Scientist: How does an antibody grip a site made mostly of loops, where exposed backbone needs hydrogen-bond partners while nearby proline and aromatic rings need nonpolar cover? That is the problem on this nicotinamidase from Asaia.

The target sequence is: MVPALQNPARTALIIVDVQNDFLPGGALAVPEGDLILPPMNQLVRQEFAAIIATRDWHPAAHVSFISEGGPWPVHCVAGTPGADFPSGLDQSRISHIIHKGLDPACDSYSGFFDNERRHSTGLDALLHGLDIEHVLLAGLALDFCVRATAQDASQLGFNTTLALSASRGIAADPCPCLEELRKIGVTIATD

The starting antibody Fv is: VH: QVQLVQSGAEVKKPGSSVKVSCKASGGSINNDIVSWVRQAPGQGLEYLGYIRPEYYYINYNEKFKGRVTITADKSTSTAYMELSSLRSEDTAVYYCARRSQKLDSSGVRPYVWGQGTMVTVSS VL: DVVMTQSPLSLPVTLGQPASISCRSSQSPDDEDGNRVLNWFQQRPGQSPRRLIYKISNLDSGVPDRFSGSGSGTDFTLKISRVEAEDVGVYYCMQLNENTETFGQGTKLEIK

Predicted starting complex, target first:
């Protein structure tokens, strides 16, 4: 159960990068990442003004890949099964999809801006156009894309809550990430 | 442009621990990959692990898992490697190396090594 | 686990002559999947290693064009067209993948 958001008409759920390549068996698997799916499917059934999903959506040669000097294996290549939502995610209520990491020269962990902060994804404008004041975040990876998205949401002035039960990180210990988020005003919902 | 400056040589007794530092000069390593590699006298290079300091994302060579701890302090742009339960076989020069996540003006990602830290383990 | 095997391990060369160093990998870094990279490093006496060649054949910044890299599949070669005195040192191939840097044993190049 997420802490009560008092105005569902001003609240968006942001599903961060719940994609096959980030699940066990995928190209860049988050440990136990599939365990977020039951609590995520509970979240999507609650009332929100919008349910927005972000996805890594890379070209075949992307700066984030090892062959291009980056830290990661090839993952989430646009149009491949690895970039798709998993079948276990209830997609029926997702109203908007924000693709990120399309520029071959720049990665984008945040759902809002690329890592060099040169380009917006358009998520900020979308949320303002829907009169959103509160964002509830969940997804993969807690310590990368979820963290970066939460940081940007808070910096942009949204009241930001992280649904921890529907989030998993790569690091075995999530505490440093959660502590940093609390310091910037992100509410951690443990349910 | 970024240079890596490591802490000075150390002499240690078997069973103790050593913590080697690697500080960035002329820039930050927080958004980079910092690897640790050692070289025993007269021997080749052996990978220990790496860290991405911004994310505290750490990978260890399985051979050293349980004895090596890699950390970073983002506020000082410094990476650390600590090796515990030292043995004479751990006598080596310990290097940090940084793989930049940004292209330089020539379109290449710099790969820069620290000067090395000699760790001698003897009774 | 990746194993990188270099030959020769010792390479005496006459100044001005070519040198060739071989590296064989147990798992090919020449895959189209993009998850592995083969690099070459030089370590001069008393110095830290430096990268010479990345992604099989690309020269790093400041590396003289007498160095070249080639190969495919599991077999790779570093060549020096004309050895100079400053080329004395140990040369390593290395395969980089997502979580591991694997070095060859090294090849010690010496001037006869």
């Amino acid at each position: 159960m997420v802490p009560a958001l008092q105005n569902p008409a001003r609240t968006a759920l942001i599903i961060v990068d719940v994609q096959n390549d980030f699940l066990p068996g995928g190209a860049l698997a988050v440990p136990e990442g599939d365990l977020i799916l039951p609590p995520m499917n509970q979240l999507v059934r609650q009332e929100f003004a919008a349910i927005i999903a972000t996805r890594d959506w890379h070209p075949a040669a992307h700066v984030s890949f090892i062959s291009e000097g980056g830290p990661w294996p090839v993952h989430c290549v646009a149009g491949t099964p690895g970039a798709d939502f998993p079948s276990g995610l209830d997609q029926s209520r997702i109203s908007h999809i924000i693709h990120k990491g399309l520029d071959p020269a720049c990665d984008s962990y945040s759902g809002f801006f690329d890592n060099e902060r040169r380009h917006s994804t358009g998520l900020d404008a979308l949320l303002h156009g829907l009169d959103i004041e509160h964002v509830l975040l969940a997804g993969l990876a807690l310590d990368f894309c979820v963290r970066a998205t939460a940081q940007d949401a808070s910096q942009l002035g949204f009241n930001t809550t992280l649904a921890l039960s529907a989030s998993r990180g790569i690091a075995a210990d999530p505490c440093p990430c959660l502590e940093e988020l609390r310091k910037i005003g992100v509410t951690i919902a443990t349910d | 442009q970024v240079q890596l400056v490591q802490s000075g040589a150390e002499v240690k007794k078997p069973g103790s621990s050593v913590k080697v530092s690697c500080k960035a000069s002329g820039g930050s390593i927080n958004n980079d990959i910092v690897s640790w590699v050692r070289q025993a006298p007269g021997q080749g290079l052996e990978y220990l692990g790496y860290i991405r300091p911004e994310y505290y994302y750490i990978n260890y060579n399985e051979k050293f898992k349980g004895r090596v701890t890699i950390t970073a302090d983002k506020s000082t742009s410094t990476a650390y490697m600590e090796l515990s339960s030292l043995r004479s076989e751990d006598t080596a020069v310990y290097y940090c190396a940084r793989r930049s996540q940004k292209l330089d003006s020539s379109g290449v990602r710099p790969y820069v090594w620290g000067q090395g830290t000699m760790v001698t383990v003897s009774s | 686990d990746v194993v990188m095997t270099q030959s020769p391990l010792s390479l005496p060369v006459t100044l001005g002559q070519p040198a060739s160093i071989s590296c064989r990998s147990s798992q090919s870094p020449d895959d189209e999947d993009g998850n592995r990279v083969l690099n070459w490093f030089q370590q001069r006496p008393g110095q830290s290693p430096r990268r010479l060649i990345y992604k099989i054949s690309n020269l790093d910044s400041g590396v003289p064009d007498r160095f070249s890299g080639s190969g495919s599949g599991t077999d790779f070669t570093l060549k020096i067209s004309r050895v100079e005195a400053e080329d004395v040192g140990v040369y390593y191939c290395m395969q980089l993948n997502e979580n591991t840097e694997t070095f060859g044993q090294g090849t010690k190049l010496e001037i006869k």

Colleague: Each side chain has to suit its own patch. The structures and binding effects here are all inferred by computation, not observed. Numbering runs sequentially along each chain, without an antibody scheme. Binder residues carry VH or VL, and the others belong to the target. Each trial is compared with the baseline, the best design so far.

Scientist: What is your verdict on VL E98R: a help, a hindrance, or neither for binding?

Colleague: A major hindrance, by prediction. VL E98 in CDR-L3 rests against target P73, and with arginine there the model finds no reliable placement for the antibody. The replacement lengthens the side chain and reverses its charge, but the proline contact does not reveal which matters.

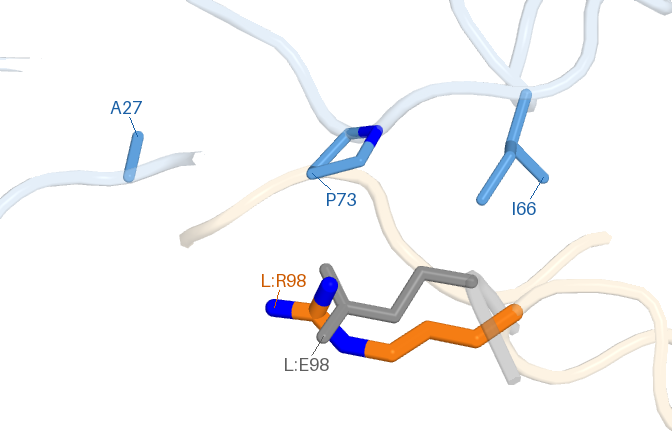
VL E98R is shown near target A27, I66 and P73, with the old side chain gray, the new one orange and target residues blue. Throughout, dashed lines are the polar contacts of just the one model drawn; a bond that most other predictions lack is treated as absent in the text.

Scientist: Is VH Y55V likely to hurt the interaction?

Colleague: Yes, it is predicted to hurt badly. This CDR-H2 tyrosine lies against target Y109 and F144, and the valine variant has no dependable docking. A short, branched side chain probably cannot cover those aromatic rings as tyrosine does.

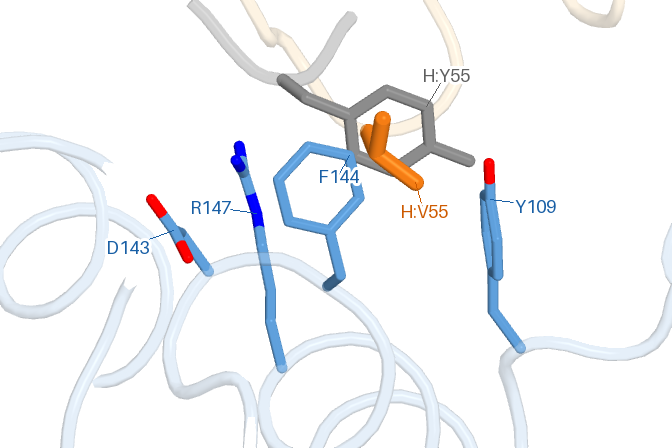
VH Y55V is shown with target Y109, D143, F144 and R147.

Scientist: Sort VL V37W into a bin: stronger binder, weaker binder, or no change.

Colleague: A much weaker binder, as modelled. VL V37 in CDR-L1 makes a nonpolar contact with target I66. With tryptophan, the arrangement of the complex becomes uncertain. Both residues are hydrophobic, so the likely trouble is that the indole needs more room than this spot offers.

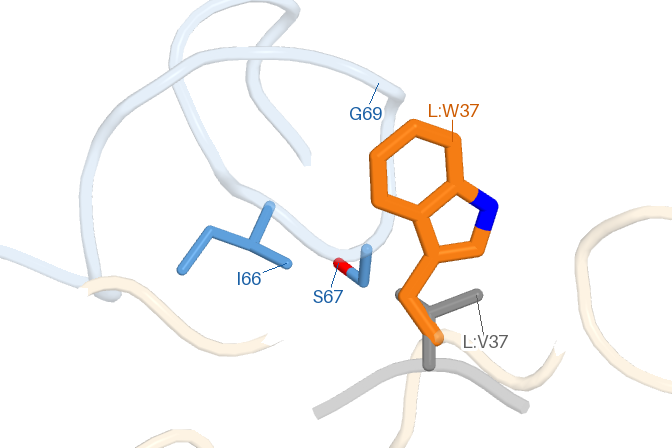
VL V37W is laid onto the earlier design's pose beside target I66, S67 and G69.

Scientist: Does VH Y56L reduce the binder's affinity?

Colleague: No, it raises the predicted affinity, and the variant becomes the baseline. Neither tyrosine nor leucine at this CDR-H2 position touches the target consistently in this comparison, so the contacts leave the gain unexplained.

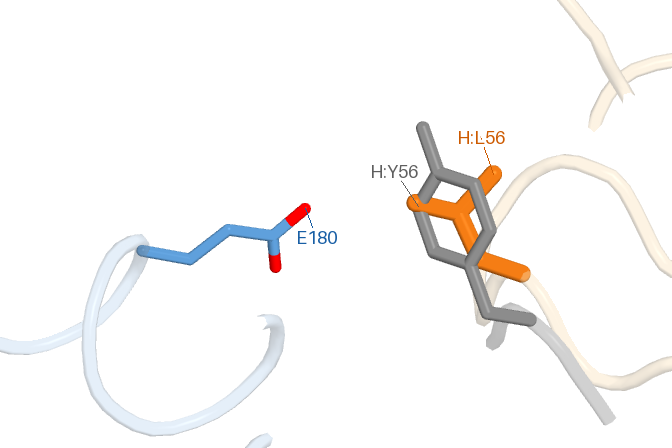
VH Y56L is shown with target E180.

Scientist: Should VH E54F go into an affinity-maturation round?

Colleague: No, it is expected to undermine binding severely. VH E54 in CDR-H2 forms a salt bridge and a backbone hydrogen bond with R147, on a target helix. The phenylalanine variant yields no trustworthy complex, plausibly because a neutral ring cannot replace the carboxylate's pairing with a positive charge.

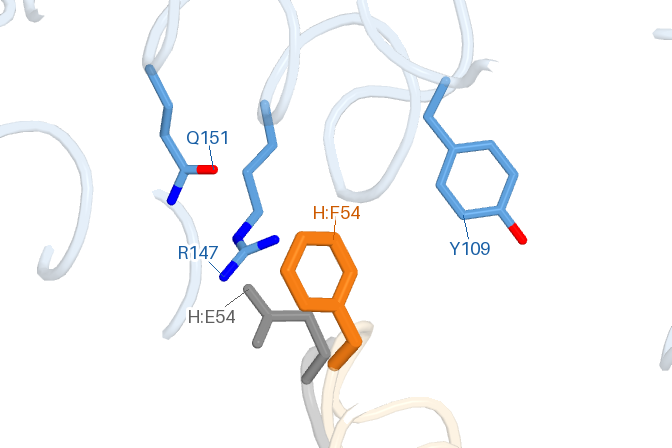
VH E54F is laid onto the earlier design's pose beside target Y109, R147 and Q151.

Scientist: Would VH V108I + VL L96R bind better or worse than the baseline?

Colleague: Better, by prediction, and both replacements carry forward. VL L96 in CDR-L3 only grazes target I66, whereas arginine hydrogen-bonds to the backbone of G69 and G70. Glycine leaves its backbone accessible, which suits a long side chain tipped with donors. Nearby, VL G34 gains a hydrogen bond to target S67 as VL K55 loses one. VH position 108, in CDR-H3, has no lasting contact with either side chain. The arginine is the likelier contributor, but this pair does not separate them.

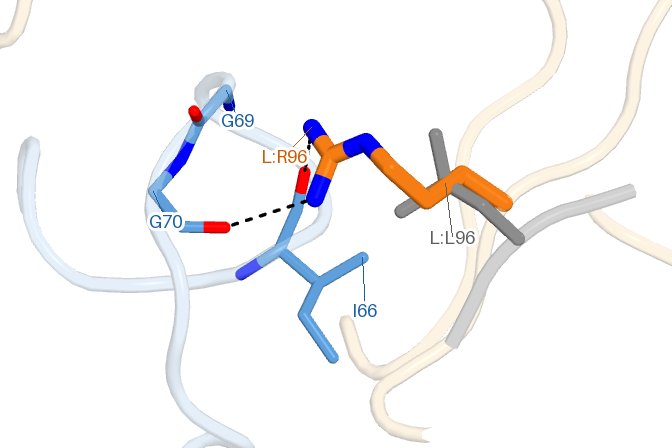
VL L96R is shown with target I66, G69 and G70.

Scientist: Is VH R99Q a help, a hindrance, or neither?

Colleague: Neither, really, in computed binding, so the baseline stays. VH R99 in CDR-H3 just brushes target G69. Glutamine hydrogen-bonds to that residue's backbone, and VL K55 settles against target E68. An added hydrogen bond need not pay, perhaps because both partners must give up water to form it.

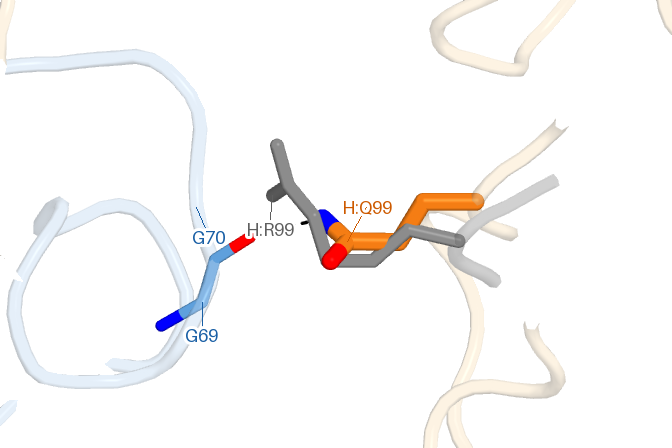
VH R99Q is shown with target G69 and G70.

Scientist: Is VL R96Q likely to harm the interaction?

Colleague: Yes, the predicted harm is large. The hydrogen bonds to the backbone of target G69 and G70 disappear, leaving a faint touch on I66, much as with leucine. Glutamine can donate hydrogen bonds too, so arginine's reach or charge seems to be what counts. VH I108 is present throughout, which ties this loss to VL position 96.

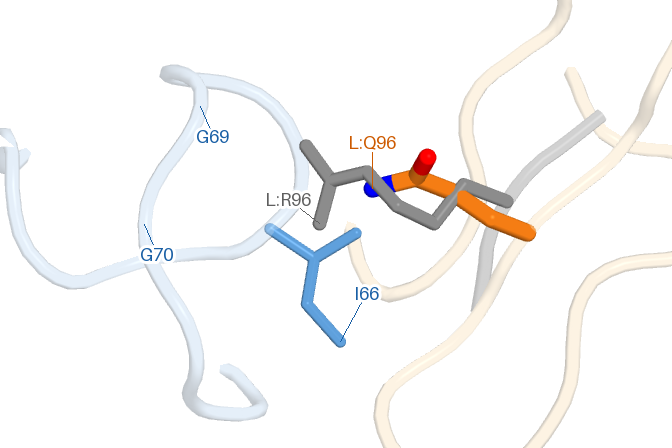
VL R96Q is shown with target I66, G69 and G70.

Scientist: Which bin takes VL G34N: stronger, weaker, or no change?

Colleague: No real change in predicted binding, so glycine stays. This CDR-L1 position hydrogen-bonds to target S67 through its backbone, and asparagine preserves that. It adds contact with target V74, while VL K55 meets E68, but these extras apparently contribute little.

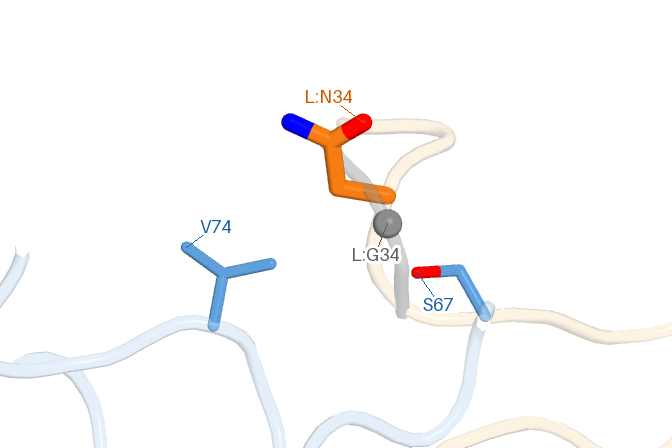
VL G34N is shown with target S67 and V74.

Scientist: Does VH Q101T + VL N35M reduce affinity?

Colleague: Yes, the computed affinity falls sharply. VH Q101 in CDR-H3 skims target G69, G70 and P71. VL N35 in CDR-L1 sits against target P73 and hydrogen-bonds to the backbone of V74. The double variant cannot be placed with confidence. Methionine lacks asparagine's amide, which offers one explanation, though the threonine may share the blame.

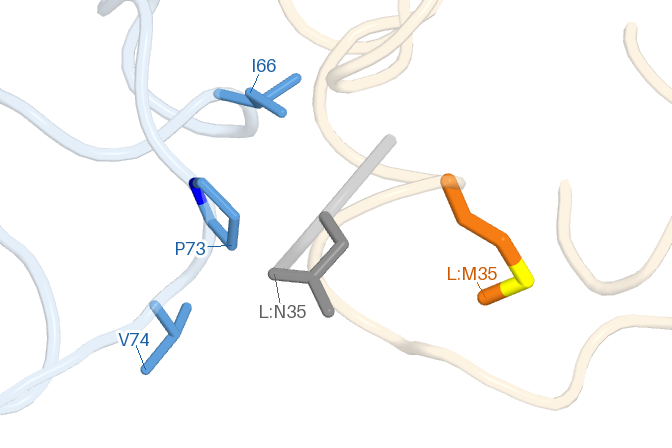
VL N35M is laid onto the earlier design's pose beside target I66, P73 and V74.

Scientist: Does VH R99N + VL R96M belong in an affinity-maturation round?

Colleague: No, it is predicted to weaken binding greatly, and no convincing complex emerges. In the baseline, VH R99 hardly reaches target G69, while VL R96 bonds to the backbone of G69 and G70. Methionine's side chain cannot donate those bonds. That fits the VL R96Q result, although the effect of VH R99N alone is unknown.

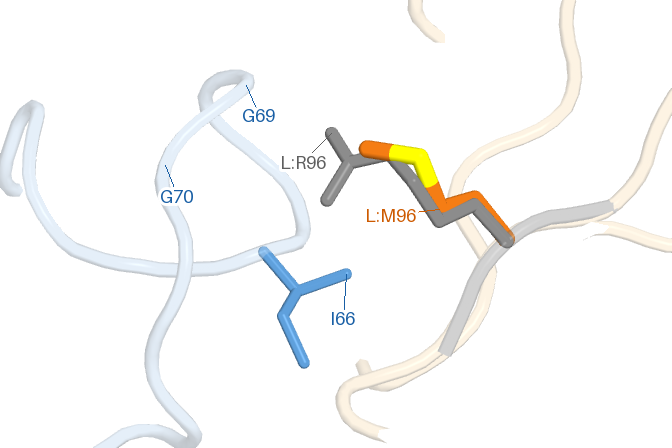
VL R96M is laid onto the earlier design's pose beside target I66, G69 and G70.

Scientist: Would the VH R52W variant bind better or worse than the baseline?

Colleague: Better, as modelled, and it becomes the new baseline. VH R52 in CDR-H2 contacts target P71 and Y109 and hydrogen-bonds to Y109. Tryptophan gives up that bond but lies against P71, W72, Y109 and F144. Its broad indole probably suits this cluster of rings better than a flexible, charged chain. Elsewhere, VH L56 now reaches target P176, and VH I33 loses contact with P71.

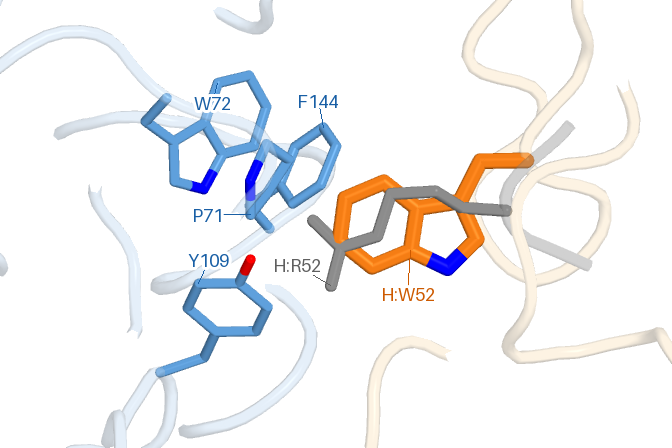
VH R52W is shown with target P71, W72, Y109 and F144.

Scientist: What is your verdict on VL V37L: help, hindrance, or neither?

Colleague: Neither, by prediction, so valine remains. Leucine keeps the contact with target I66 and extends to S67. The position seems to accept a modest increase in size without rewarding it, whereas tryptophan apparently goes too far.

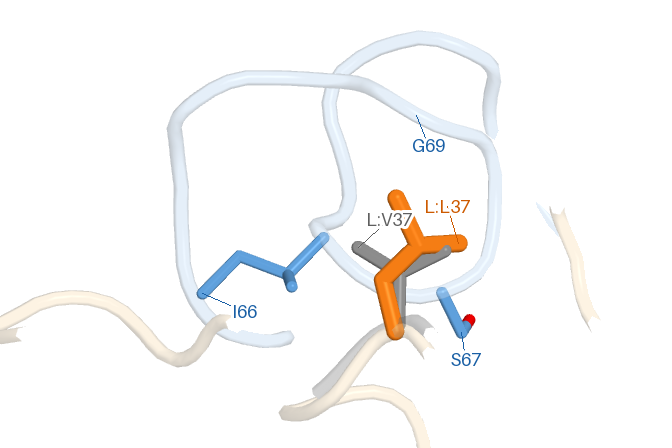
VL V37L is shown with target I66, S67 and G69.

Scientist: Is VH W52R + VL R36Y likely to hurt the interaction?

Colleague: Yes, a large loss is expected. Arginine at VH position 52 still touches target Y109 and regains its hydrogen bond, but the contacts with P71, W72 and F144 go. VH Y55 also parts from target R147. At VL position 36 in CDR-L1, both side chains merely graze target I66 and S67. The lost ring contacts are the likelier cause, consistent with VH R52W alone, but VL R36Y may contribute.

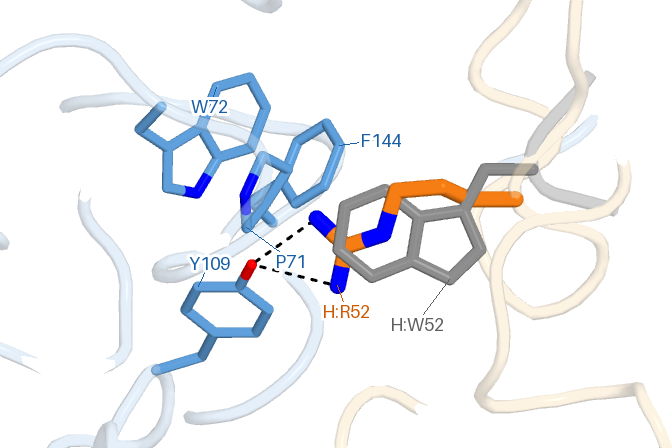
VH W52R is shown with target P71, W72, Y109 and F144.

Scientist: Sort VH Y55W + VL V37S: stronger binder, weaker binder, or no change.

Colleague: Essentially no change in modelled binding, and the baseline holds. Tryptophan keeps the tyrosine's contacts with target Y109, F144 and R147 and adds D143. Serine, like valine, touches target I66. Both replacements may be tolerated, or a gain from one may mask a loss from the other.

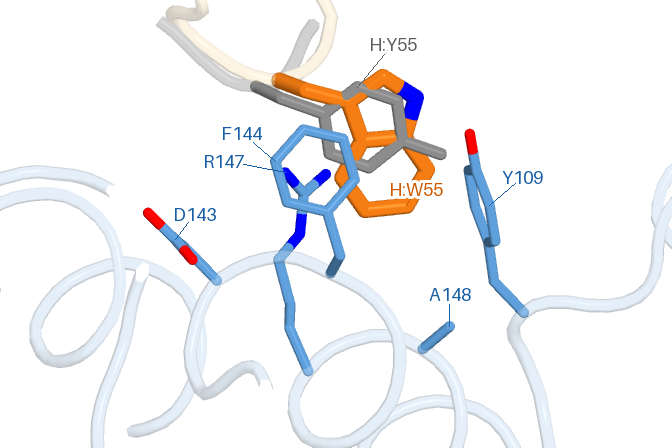
VH Y55W is shown with target Y109, D143, F144, R147 and A148.

Scientist: Does VH Y55T reduce affinity for the target?

Colleague: Yes, it greatly reduces the predicted affinity. Threonine keeps contact with target F144 but loses Y109 and R147. VH Y57 also comes away from target W72, and new packing between VH E54 and target R147 does not compensate. Together with the valine and tryptophan variants, this suggests that the position needs a large aromatic face.

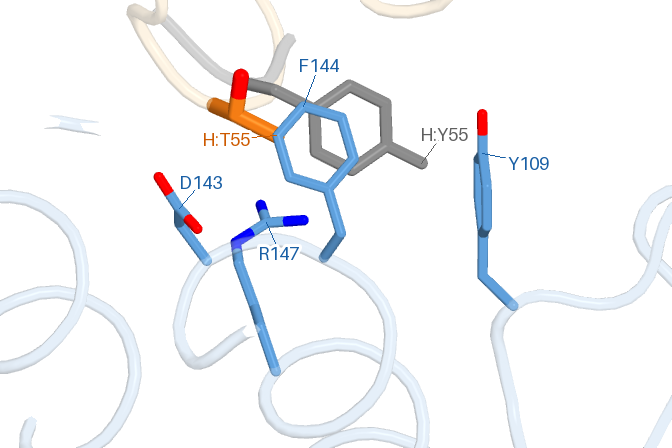
VH Y55T is shown with target Y109, D143, F144 and R147.

Scientist: Which design ranks best overall?

Colleague: The one carrying VH R52W + VH Y56L + VH V108I + VL L96R. It is predicted to bind far better than the start, and its interface is modelled with confidence.

Its sequence is: VH: QVQLVQSGAEVKKPGSSVKVSCKASGGSINNDIVSWVRQAPGQGLEYLGYIWPEYLYINYNEKFKGRVTITADKSTSTAYMELSSLRSEDTAVYYCARRSQKLDSSGIRPYVWGQGTMVTVSS VL: DVVMTQSPLSLPVTLGQPASISCRSSQSPDDEDGNRVLNWFQQRPGQSPRRLIYKISNLDSGVPDRFSGSGSGTDFTLKISRVEAEDVGVYYCMQRNENTETFGQGTKLEIK

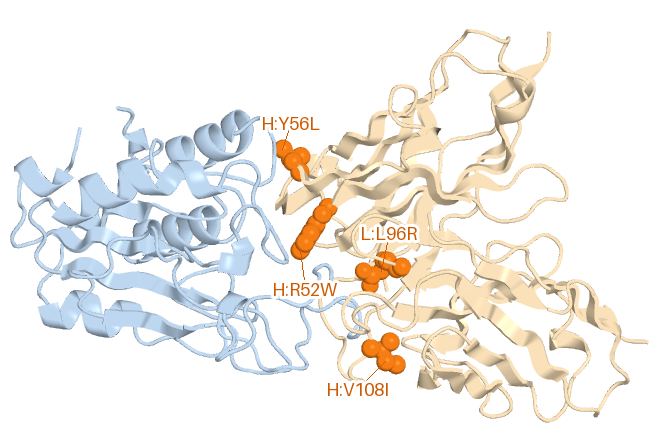
The whole final complex is shown with the target pale blue, the binder pale orange and side chains that differ from the start as orange spheres.

Scientist: What does this target want from a binder?

Colleague: The predictions favor aromatic cover from CDR-H2: tryptophan at VH 52 against target P71, W72, Y109 and F144, and a large ring at VH 55. Beside them, they favor the acidic VH E54 opposite target R147. Leucine is preferred to tyrosine at VH 56, for unclear reasons.

Along the target loop from I66 to V74, they favor side chains that hydrogen-bond to backbone, most clearly VL R96 and, less certainly, VL N35. A modestly sized residue suits VL 37, and glutamate is preferred to arginine at VL 98. The final model also has VH Y57 against target W72, F144 and I170, VH R109 bonding to loop backbone, and salt bridges from VH K74, VH K102 and VL K55 to target E180, E116 and E68 respectively, though no trial tests those positions.

The predictions argue against small side chains at VH 55, a hydrophobic ring at VH 54, tryptophan's bulk at VL 37, and shorter, neutral substitutes for the arginine at VL 96.